# Designing a minibinder for 50S ribosomal protein L22

Target, 50S ribosomal protein L22: MKKITGSNYKKDKLYPTVARAVAEIMKTEDAVTPIDVLMRMNRIDKKAYEDWRFGRIPYLEKVFLGSLGKANRILRILRLHAESLQLVPSQSVYRKWGKGKKRIILRFSKSGHPNLEKAYSTHYLIKSRMKKLPNQSSTTSTPNPQRPTSAHSPGS

Starting binder: QRAREQRRLFRRFRRLLRRFERETERGYERLRSIRSIEELDDLYDAVIDAYDEAGQVMERLGPSPELDYLARQKEEINEDVHRRFRRRRERL

Folding the sequences together gives this model.
Amino acid sequence: MKKITGSNYKKDKLYPTVARAVAEIMKTEDAVTPIDVLMRMNRIDKKAYEDWRFGRIPYLEKVFLGSLGKANRILRILRLHAESLQLVPSQSVYRKWGKGKKRIILRFSKSGHPNLEKAYSTHYLIKSRMKKLPNQSSTTSTPNPQRPTSAHSPGS
Amino acid sequence: QRAREQRRLFRRFRRLLRRFERETERGYERLRSIRSIEELDDLYDAVIDAYDEAGQVMERLGPSPELDYLARQKEEINEDVHRRFRRRRERL
Repeated sequence: MKKITGSNYKKDKLYPTVARAVAEIMKTEDAVTPIDVLMRMNRIDKKAYEDWRFGRIPYLEKVFLGSLGKANRILRILRLHAESLQLVPSQSVYRKWGKGKKRIILRFSKSGHPNLEKAYSTHYLIKSRMKKLPNQSSTTSTPNPQRPTSAHSPGS
Repeated sequence: QRAREQRRLFRRFRRLLRRFERETERGYERLRSIRSIEELDDLYDAVIDAYDEAGQVMERLGPSPELDYLARQKEEINEDVHRRFRRRRERL
């Protein structure tokens, strides 16, 4: 399989579907997240995402529908596409929802490889919806379930 | 000329939609006998690739009542595919 690069990623079969997912998310959300993209691509459903967020599933890729090679390609295309749109990458931390030890950090990939964990947890911020940046400190990710991510939105 | 291109794209969309339907039927036939998550995921990839390909052509079409009808059918099939493959995967 040909390596996906900044010069060829738009020619990949998956590119149009990733680009559409990104465009739809940008209509209603302040950031594009890999999980939102995967949900709009019919790769992870809301129940599976919630099961993972409540710690019922050991890693997110366990509930990814399709080959993990496809998951890796989607993540790479998303990064390159977000870069081409000048979205701002921001590292986020996904913690377990629910009672008890809310400090537990959720795992994304089957392998646990740091590059994959970074890819899944990178949010792509839309500049026009960011506050002006007197302080751009590394705010970590979401609190409890009452904070919406676009991962809970049905498709458009 | 533009009308000709729209008619050509619509015929291609219908062909791709029929292929998506056929891949779905093949997927449902195999779904009960699959015993590994890897095989299930490969099968789902094939079905969703067909769905995506039809969607890519559909996005280039202008609006019409016939397109709206077929688009709804495509989405209803996709929702059923997603549900069945999800449930089977949970049992593996």

Every structure and effect on binding described here is a computational prediction, not a measurement.

## Design 1

In the starting binder, Asp49 forms salt bridges with target Lys13 and Lys70, Gln56 meets target Pro16 and the Lys13 backbone, and Asn78 hydrogen-bonds to target Asn42. What does D49S+Q56K+N78V do?

Prediction: The edits are computed to be unfavorable, and no reliable binding arrangement emerges. Lost polar contacts may be responsible, but no single edit can be blamed.

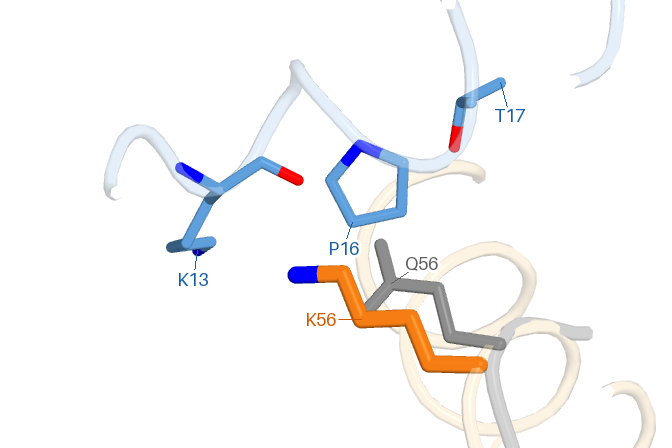
Q56K overlaid on the earlier pose near target Lys13, Pro16 and Thr17, with the old side chain gray, the new one orange and target residues blue. In every panel, a dashed line is a polar contact in that particular model; the description keeps to bonds found in a majority of the models.

## Design 2

Glu59, on the binder's second helix, lies against target Arg20 in a salt bridge. How does E59A fare?

Prediction: E59A is predicted to improve binding and is carried forward. Ala59 only grazes target Arg20, and binder His82 loses contact with target Asn42. These losses do not explain the gain, though a small side chain may fit better here.

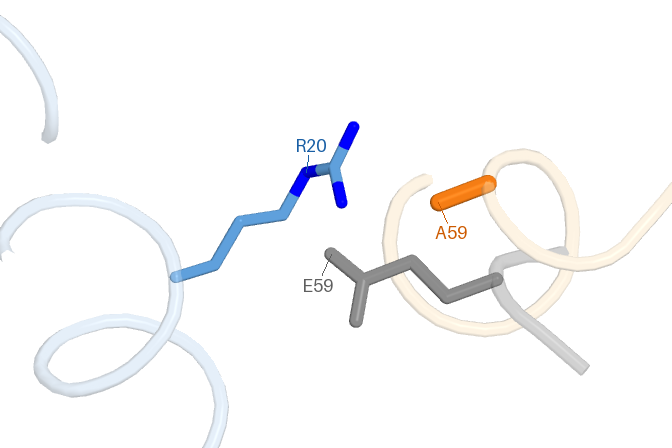
E59A beside target Arg20.

## Design 3

In the best design so far, Asp49 pairs with target Lys70, Gln56 rests on target Pro16, and Arg86 pairs with target Asp45. What follows from D49Q+Q56E+R86E?

Prediction: Predicted affinity decreases sharply, leaving the binder's placement uncertain. Neutralizing position 49 and reversing the charge at 86 plausibly break their salt bridges, though the effects are not separated.

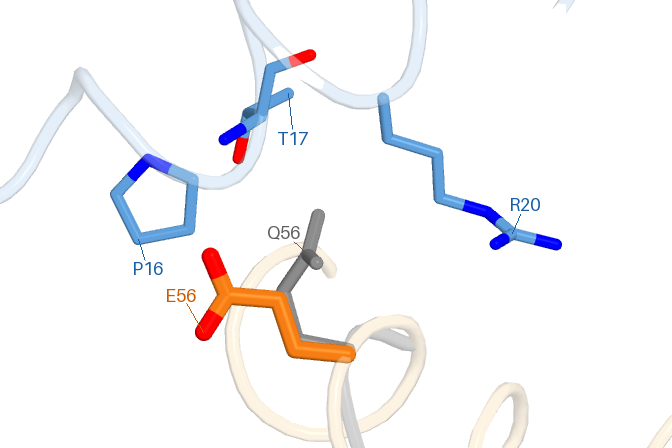
Q56E overlaid on the earlier pose near target Pro16, Thr17 and Arg20.

## Design 4

Binder Asp41 touches target Gly66, Ile48 skims target Met41, Asn42 and Arg43, and Gln56 meets target Pro16. What is the effect of D41L+I48Q+Q56E?

Prediction: The combination is predicted to be strongly deleterious. Without a dependable model of the complex, the cause stays open.

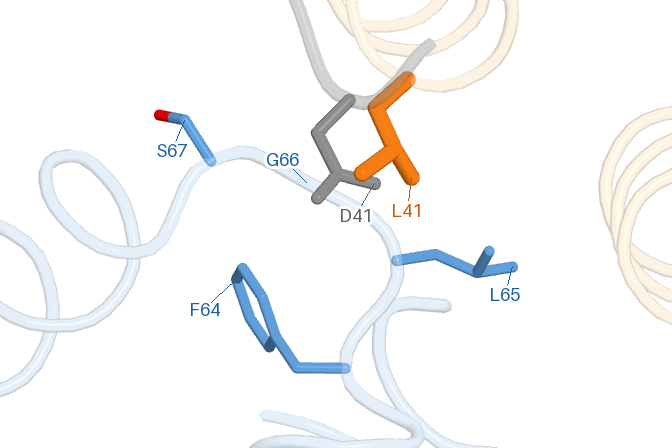
D41L beside target Phe64, Leu65, Gly66 and Ser67.

## Design 5

Binder Asp45 pairs with target Arg43, hydrogen-bonds to target Ser67 and touches target Gly66 and Lys70. Binder Asp49 and Gln56 meet target Lys70 and Pro16, respectively. What happens with D45S+D49Y+Q56L?

Prediction: These edits are predicted to diminish binding greatly, and the binder finds no clear position. Removing acids that face a positively charged patch is one likely cause.

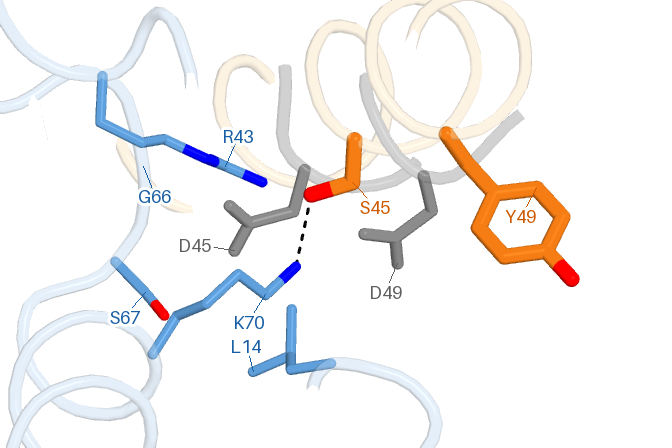
D45S+D49Y near target Arg43, Ser67 and Lys70.

## Design 6

Asp52, on the binder's second helix, sits against target Thr17. How does D52E affect binding?

Prediction: D52E is computed to be unfavorable. Glu52 keeps the charge and still touches target Thr17, while binder His82 and Arg89 gain contacts with target Asn42 and Leu65, respectively. The contacts do not account for the decline.

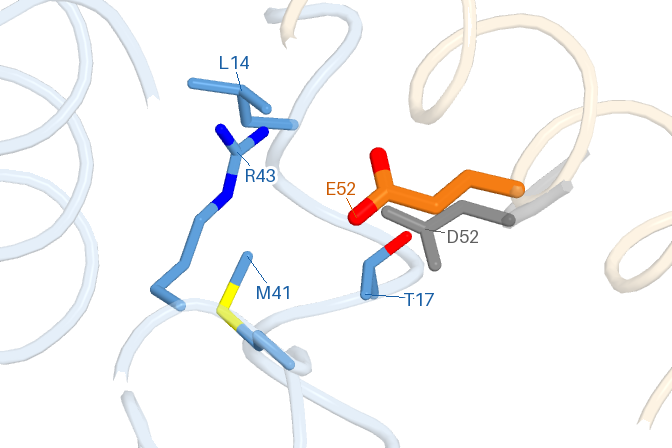
D52E near target Leu14, Thr17, Met41 and Arg43.

## Design 7

Binder Asp41, Asp49 and Asp52 meet target Gly66, Lys70 and Thr17, in that order. What does D41E+D49Y+D52E do?

Prediction: It is predicted to impair binding severely, with no trustworthy arrangement of the chains. Tyrosine cannot form the salt bridge to target Lys70, which may contribute.

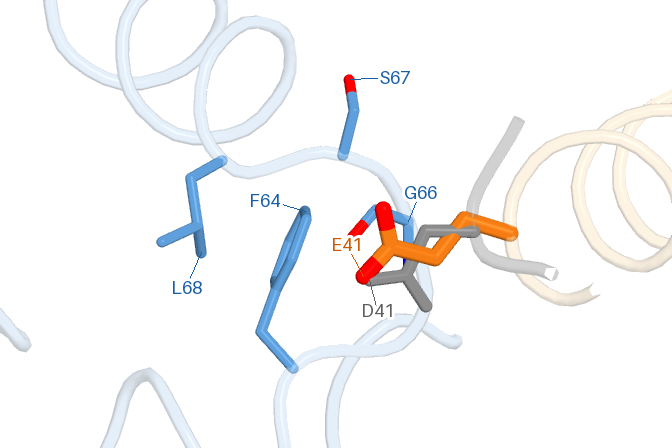
D41E near target Phe64, Gly66, Ser67 and Leu68.

## Design 8

Binder Asp52 and Gln56, a helical turn apart, rest against target Thr17 and Pro16, respectively. How does D52E+Q56D fare?

Prediction: Predicted affinity increases, and both edits join E59A in the best design so far. Glu52 stays against target Thr17. Asp56 still touches target Pro16 and adds a hydrogen bond to target Thr17 and a salt bridge with target Arg20, although binder His82 leaves target Leu65.

Because D52E alone is unfavorable, the gain points to Q56D, at least alongside Glu52. The shorter side chain probably places its polar end better against the target helix.

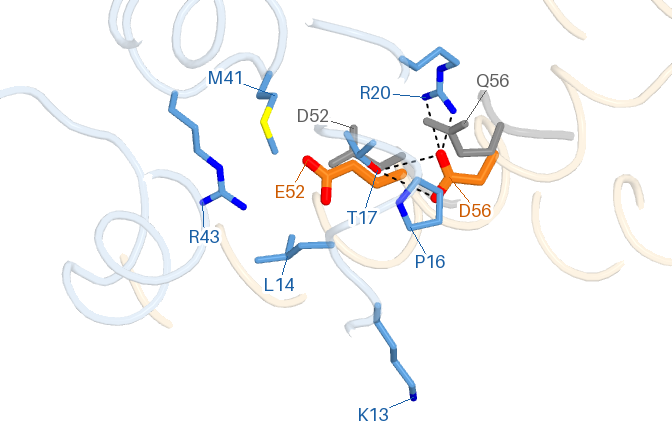
D52E+Q56D near target Pro16, Thr17, Arg20 and Arg43.

## Design 9

Binder Asp41 lies against target Gly66 and hydrogen-bonds to its backbone, while Tyr51 brushes target Asn42. What comes of D41N+Y51A?

Prediction: The pair is computed to be highly unfavorable. No well-defined complex results, so contacts cannot show whether the lost charge or the lost ring matters.

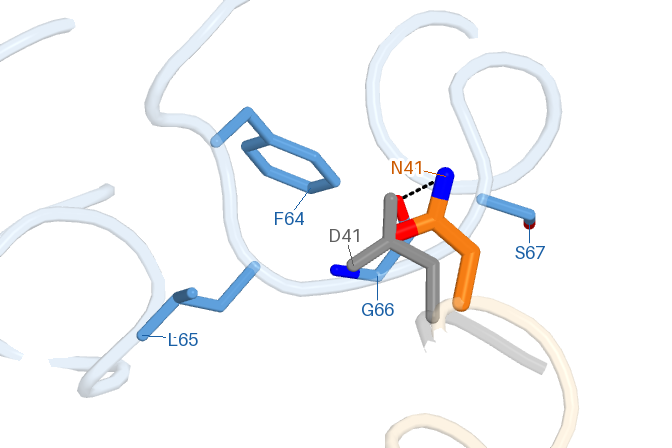
D41N beside target Phe64, Leu65, Gly66 and Ser67.

## Design 10

Arg89, on the binder's third helix, hydrogen-bonds to the backbone of target Lys62 and Phe64. What does R89D change?

Prediction: R89D is predicted to diminish binding. Asp89 only skims target Phe64 and Gly66, and the binder shifts: its Asp41 moves from target Gly66 to Ser67, and its Tyr44 loses the hydrogen bond to target Asn42. The likely reason is that aspartate cannot donate hydrogen bonds to backbone carbonyls.

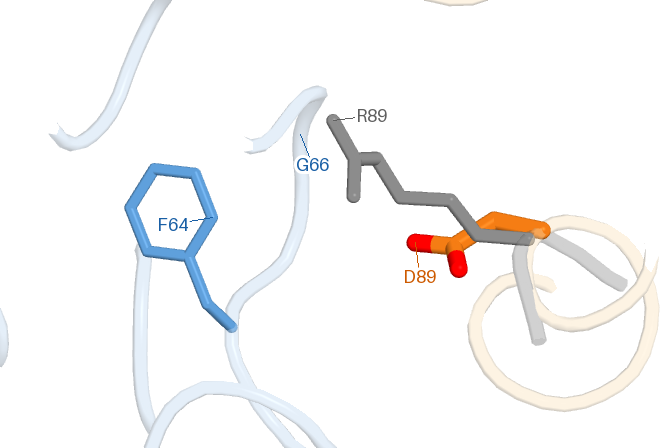
R89D near target Phe64 and Gly66, with the old binder overlaid on the new pose.

## Design 11

Binder Asp41 bonds to the target backbone at Gly66, Arg89 does so at Lys62 and Phe64, and Tyr51 lightly touches target Asn42. How does D41N+Y51A+R89K fare?

Prediction: The combination is predicted to boost binding, and all three edits are kept. Asn41 and Lys89 preserve the backbone hydrogen bonds, while Ala51 makes no lasting contact. Binder Glu52 gains a salt bridge with target Arg43, and binder Ala59 and His82 settle against target Arg20 and Leu65, respectively.

Only R89K separates this from design 9, so lysine matters in this setting, perhaps by letting the helices seat differently. Its effect without the other two edits is unknown.

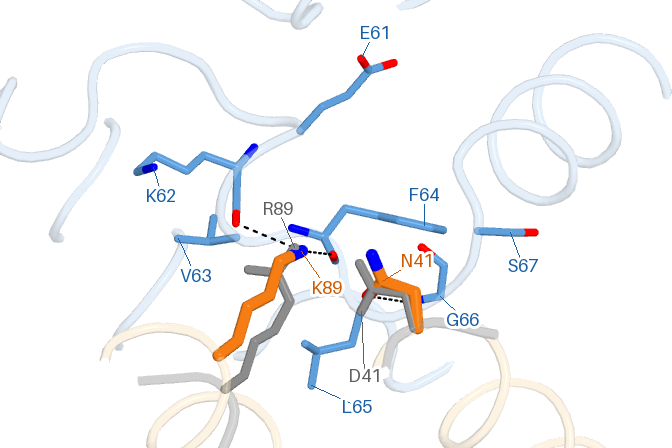
D41N+R89K along the target stretch from Glu61 to Ser67.

## Design 12

Binder Asp56 engages target Pro16, Thr17 and Arg20, Phe85 grazes target Leu65, and Lys89 bonds to the backbone of target Lys62 and Phe64. What follows from D56N+F85W+K89R?

Prediction: Predicted affinity decreases steeply. Asn56 retains only target Pro16, Trp85 has no stable partner, and Arg89 fails to make the backbone hydrogen bonds. Bulkier residues may unseat the third helix, but this design cannot apportion the loss.

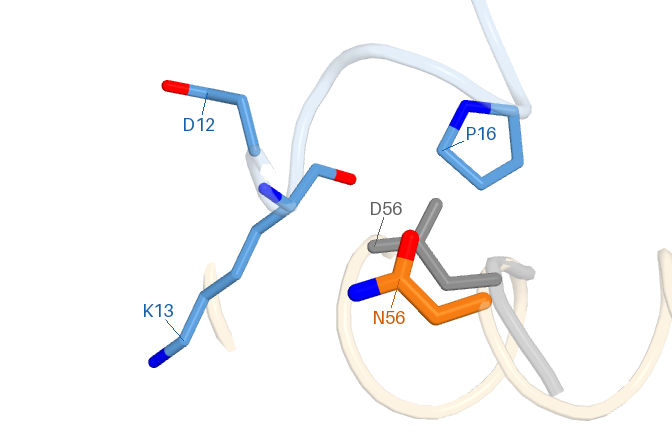
D56N near target Asp12, Lys13 and Pro16, with the old binder overlaid on the new pose.

## Design 13

Binder Asp56 touches target Pro16, hydrogen-bonds to target Thr17 and forms a salt bridge with target Arg20. What does D56N do alone?

Prediction: D56N is predicted to be roughly neutral, and Asp56 stays. Asn56 touches target Pro16 and hydrogen-bonds to target Thr17 and Arg20, while binder Ala59 loses its contact with that arginine. Length and hydrogen bonding seem to matter more here than charge, which suggests that the loss in design 12 involves its other edits.

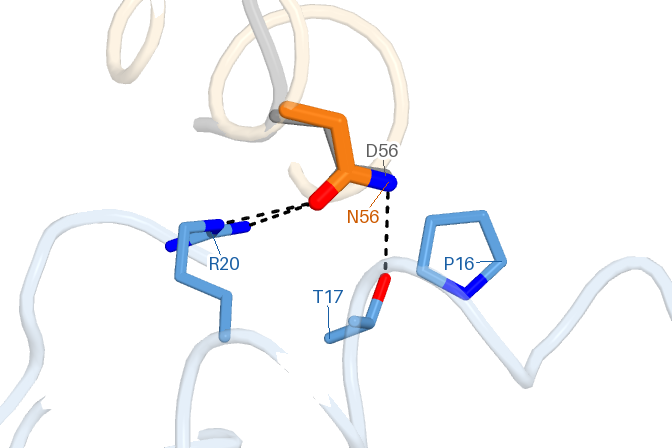
D56N beside target Pro16, Thr17 and Arg20.

## Design 14

Gly55, on the binder's second helix, makes only glancing contact with target Arg20. What is the effect of G55Q?

Prediction: G55Q is predicted to be strongly deleterious. Gln55 lies more fully against target Arg20, so lost contact is not the explanation. The added bulk may crowd the arginine.

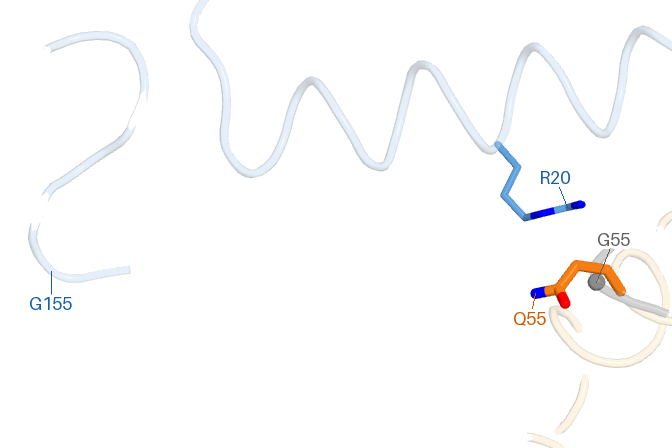
G55Q near target Arg20 and Gly155.

## Design 15

Binder Asp49 pairs with target Lys70, and Lys89 hydrogen-bonds to the backbone of target Lys62 and Phe64. What happens with D49E+K89P?

Prediction: Together they are predicted to impair binding greatly, and the binder cannot be placed reliably. Proline cannot donate lysine's hydrogen bonds and may distort the helix, though the longer acid at 49 could also contribute.

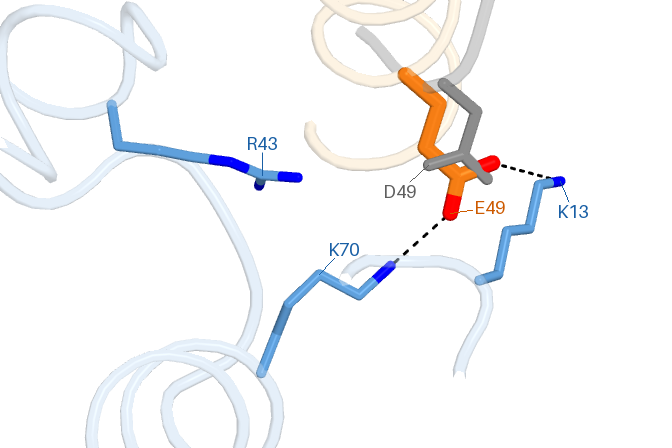
D49E near target Lys13, Arg43 and Lys70.

## Design 16

Binder Ala59 rests against target Arg20. How does A59L fare?

Prediction: A59L is computed to be very unfavorable. Leu59 touches the same arginine, so the contacts give no clear cause. With alanine favored over both glutamate and leucine, limited room is a reasonable inference.

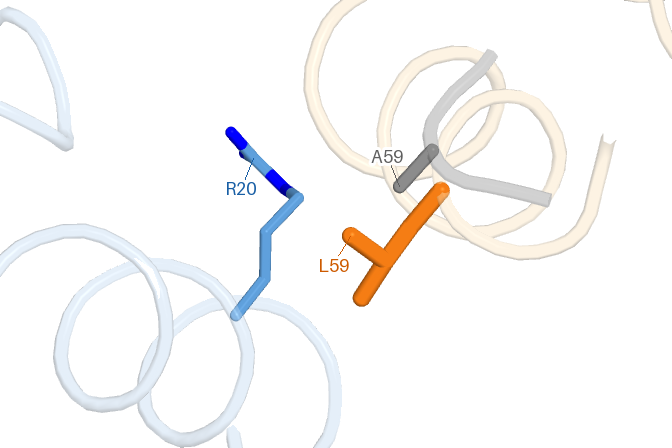
A59L beside target Arg20.

## Design 17

Binder Tyr44 lies against target Leu65 and hydrogen-bonds to the backbone of target Asn42. What does Y44F do?

Prediction: Predicted affinity decreases markedly. Phe44 touches target Leu65 and Arg43, but the hydrogen bond is gone. Binder Asp56 also loses its bond to target Thr17, and Ala59 its contact with target Arg20. The tyrosine hydroxyl probably helps hold the second helix in position.

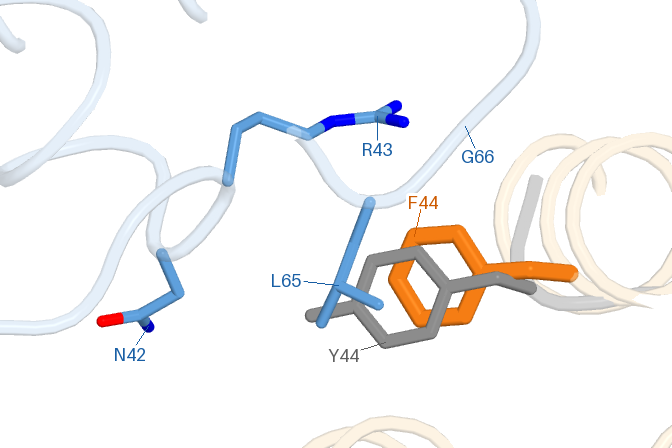
Y44F near target Asn42, Arg43, Leu65 and Gly66.

## What this target wants from a binder

The best overall is design 11, which carries D41N+Y51A+D52E+Q56D+E59A+R89K. Its predicted affinity is far above that of the start, and its interface is modelled with confidence.

Final binder: QRAREQRRLFRRFRRLLRRFERETERGYERLRSIRSIEELNDLYDAVIDAAEEAGDVMARLGPSPELDYLARQKEEINEDVHRRFRRRKERL

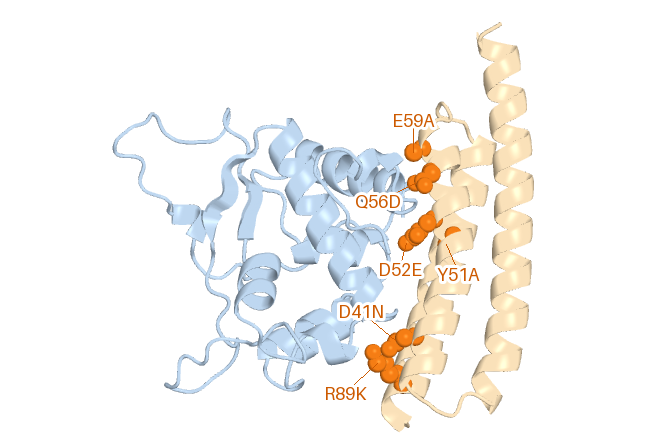
The final complex, with the target pale blue, the binder pale orange and side chains that differ from the start as orange spheres.

The predictions favor a largely polar interface. On the binder's second helix, acidic Asp45, Asp49 and Glu52 face target Arg43 and Lys70. Positions 45 and 49 change only alongside other edits, so their individual importance is inferred. Position 56 suits a short hydrogen-bonding residue, aspartate or asparagine, that reaches target Thr17 and Arg20. Nearby positions 55 and 59 do best when small, as glycine and alanine.

Hydrogen bonds to the target backbone are also favored: binder Tyr44 to target Asn42, Asn41 to target Gly66, and Lys89 to target Lys62 and Phe64. Asn41 and Ala51 are predicted to be beneficial only in combination with Lys89. In the final model, binder His82 also bonds to target Asp45 and Arg86 pairs with target Asp51, though neither is tested alone.

The predictions argue against adding bulk beside target Arg20, removing the hydroxyl of binder Tyr44, stripping the acids that face target Arg43 and Lys70, and giving binder position 89 a side chain that cannot donate hydrogen bonds.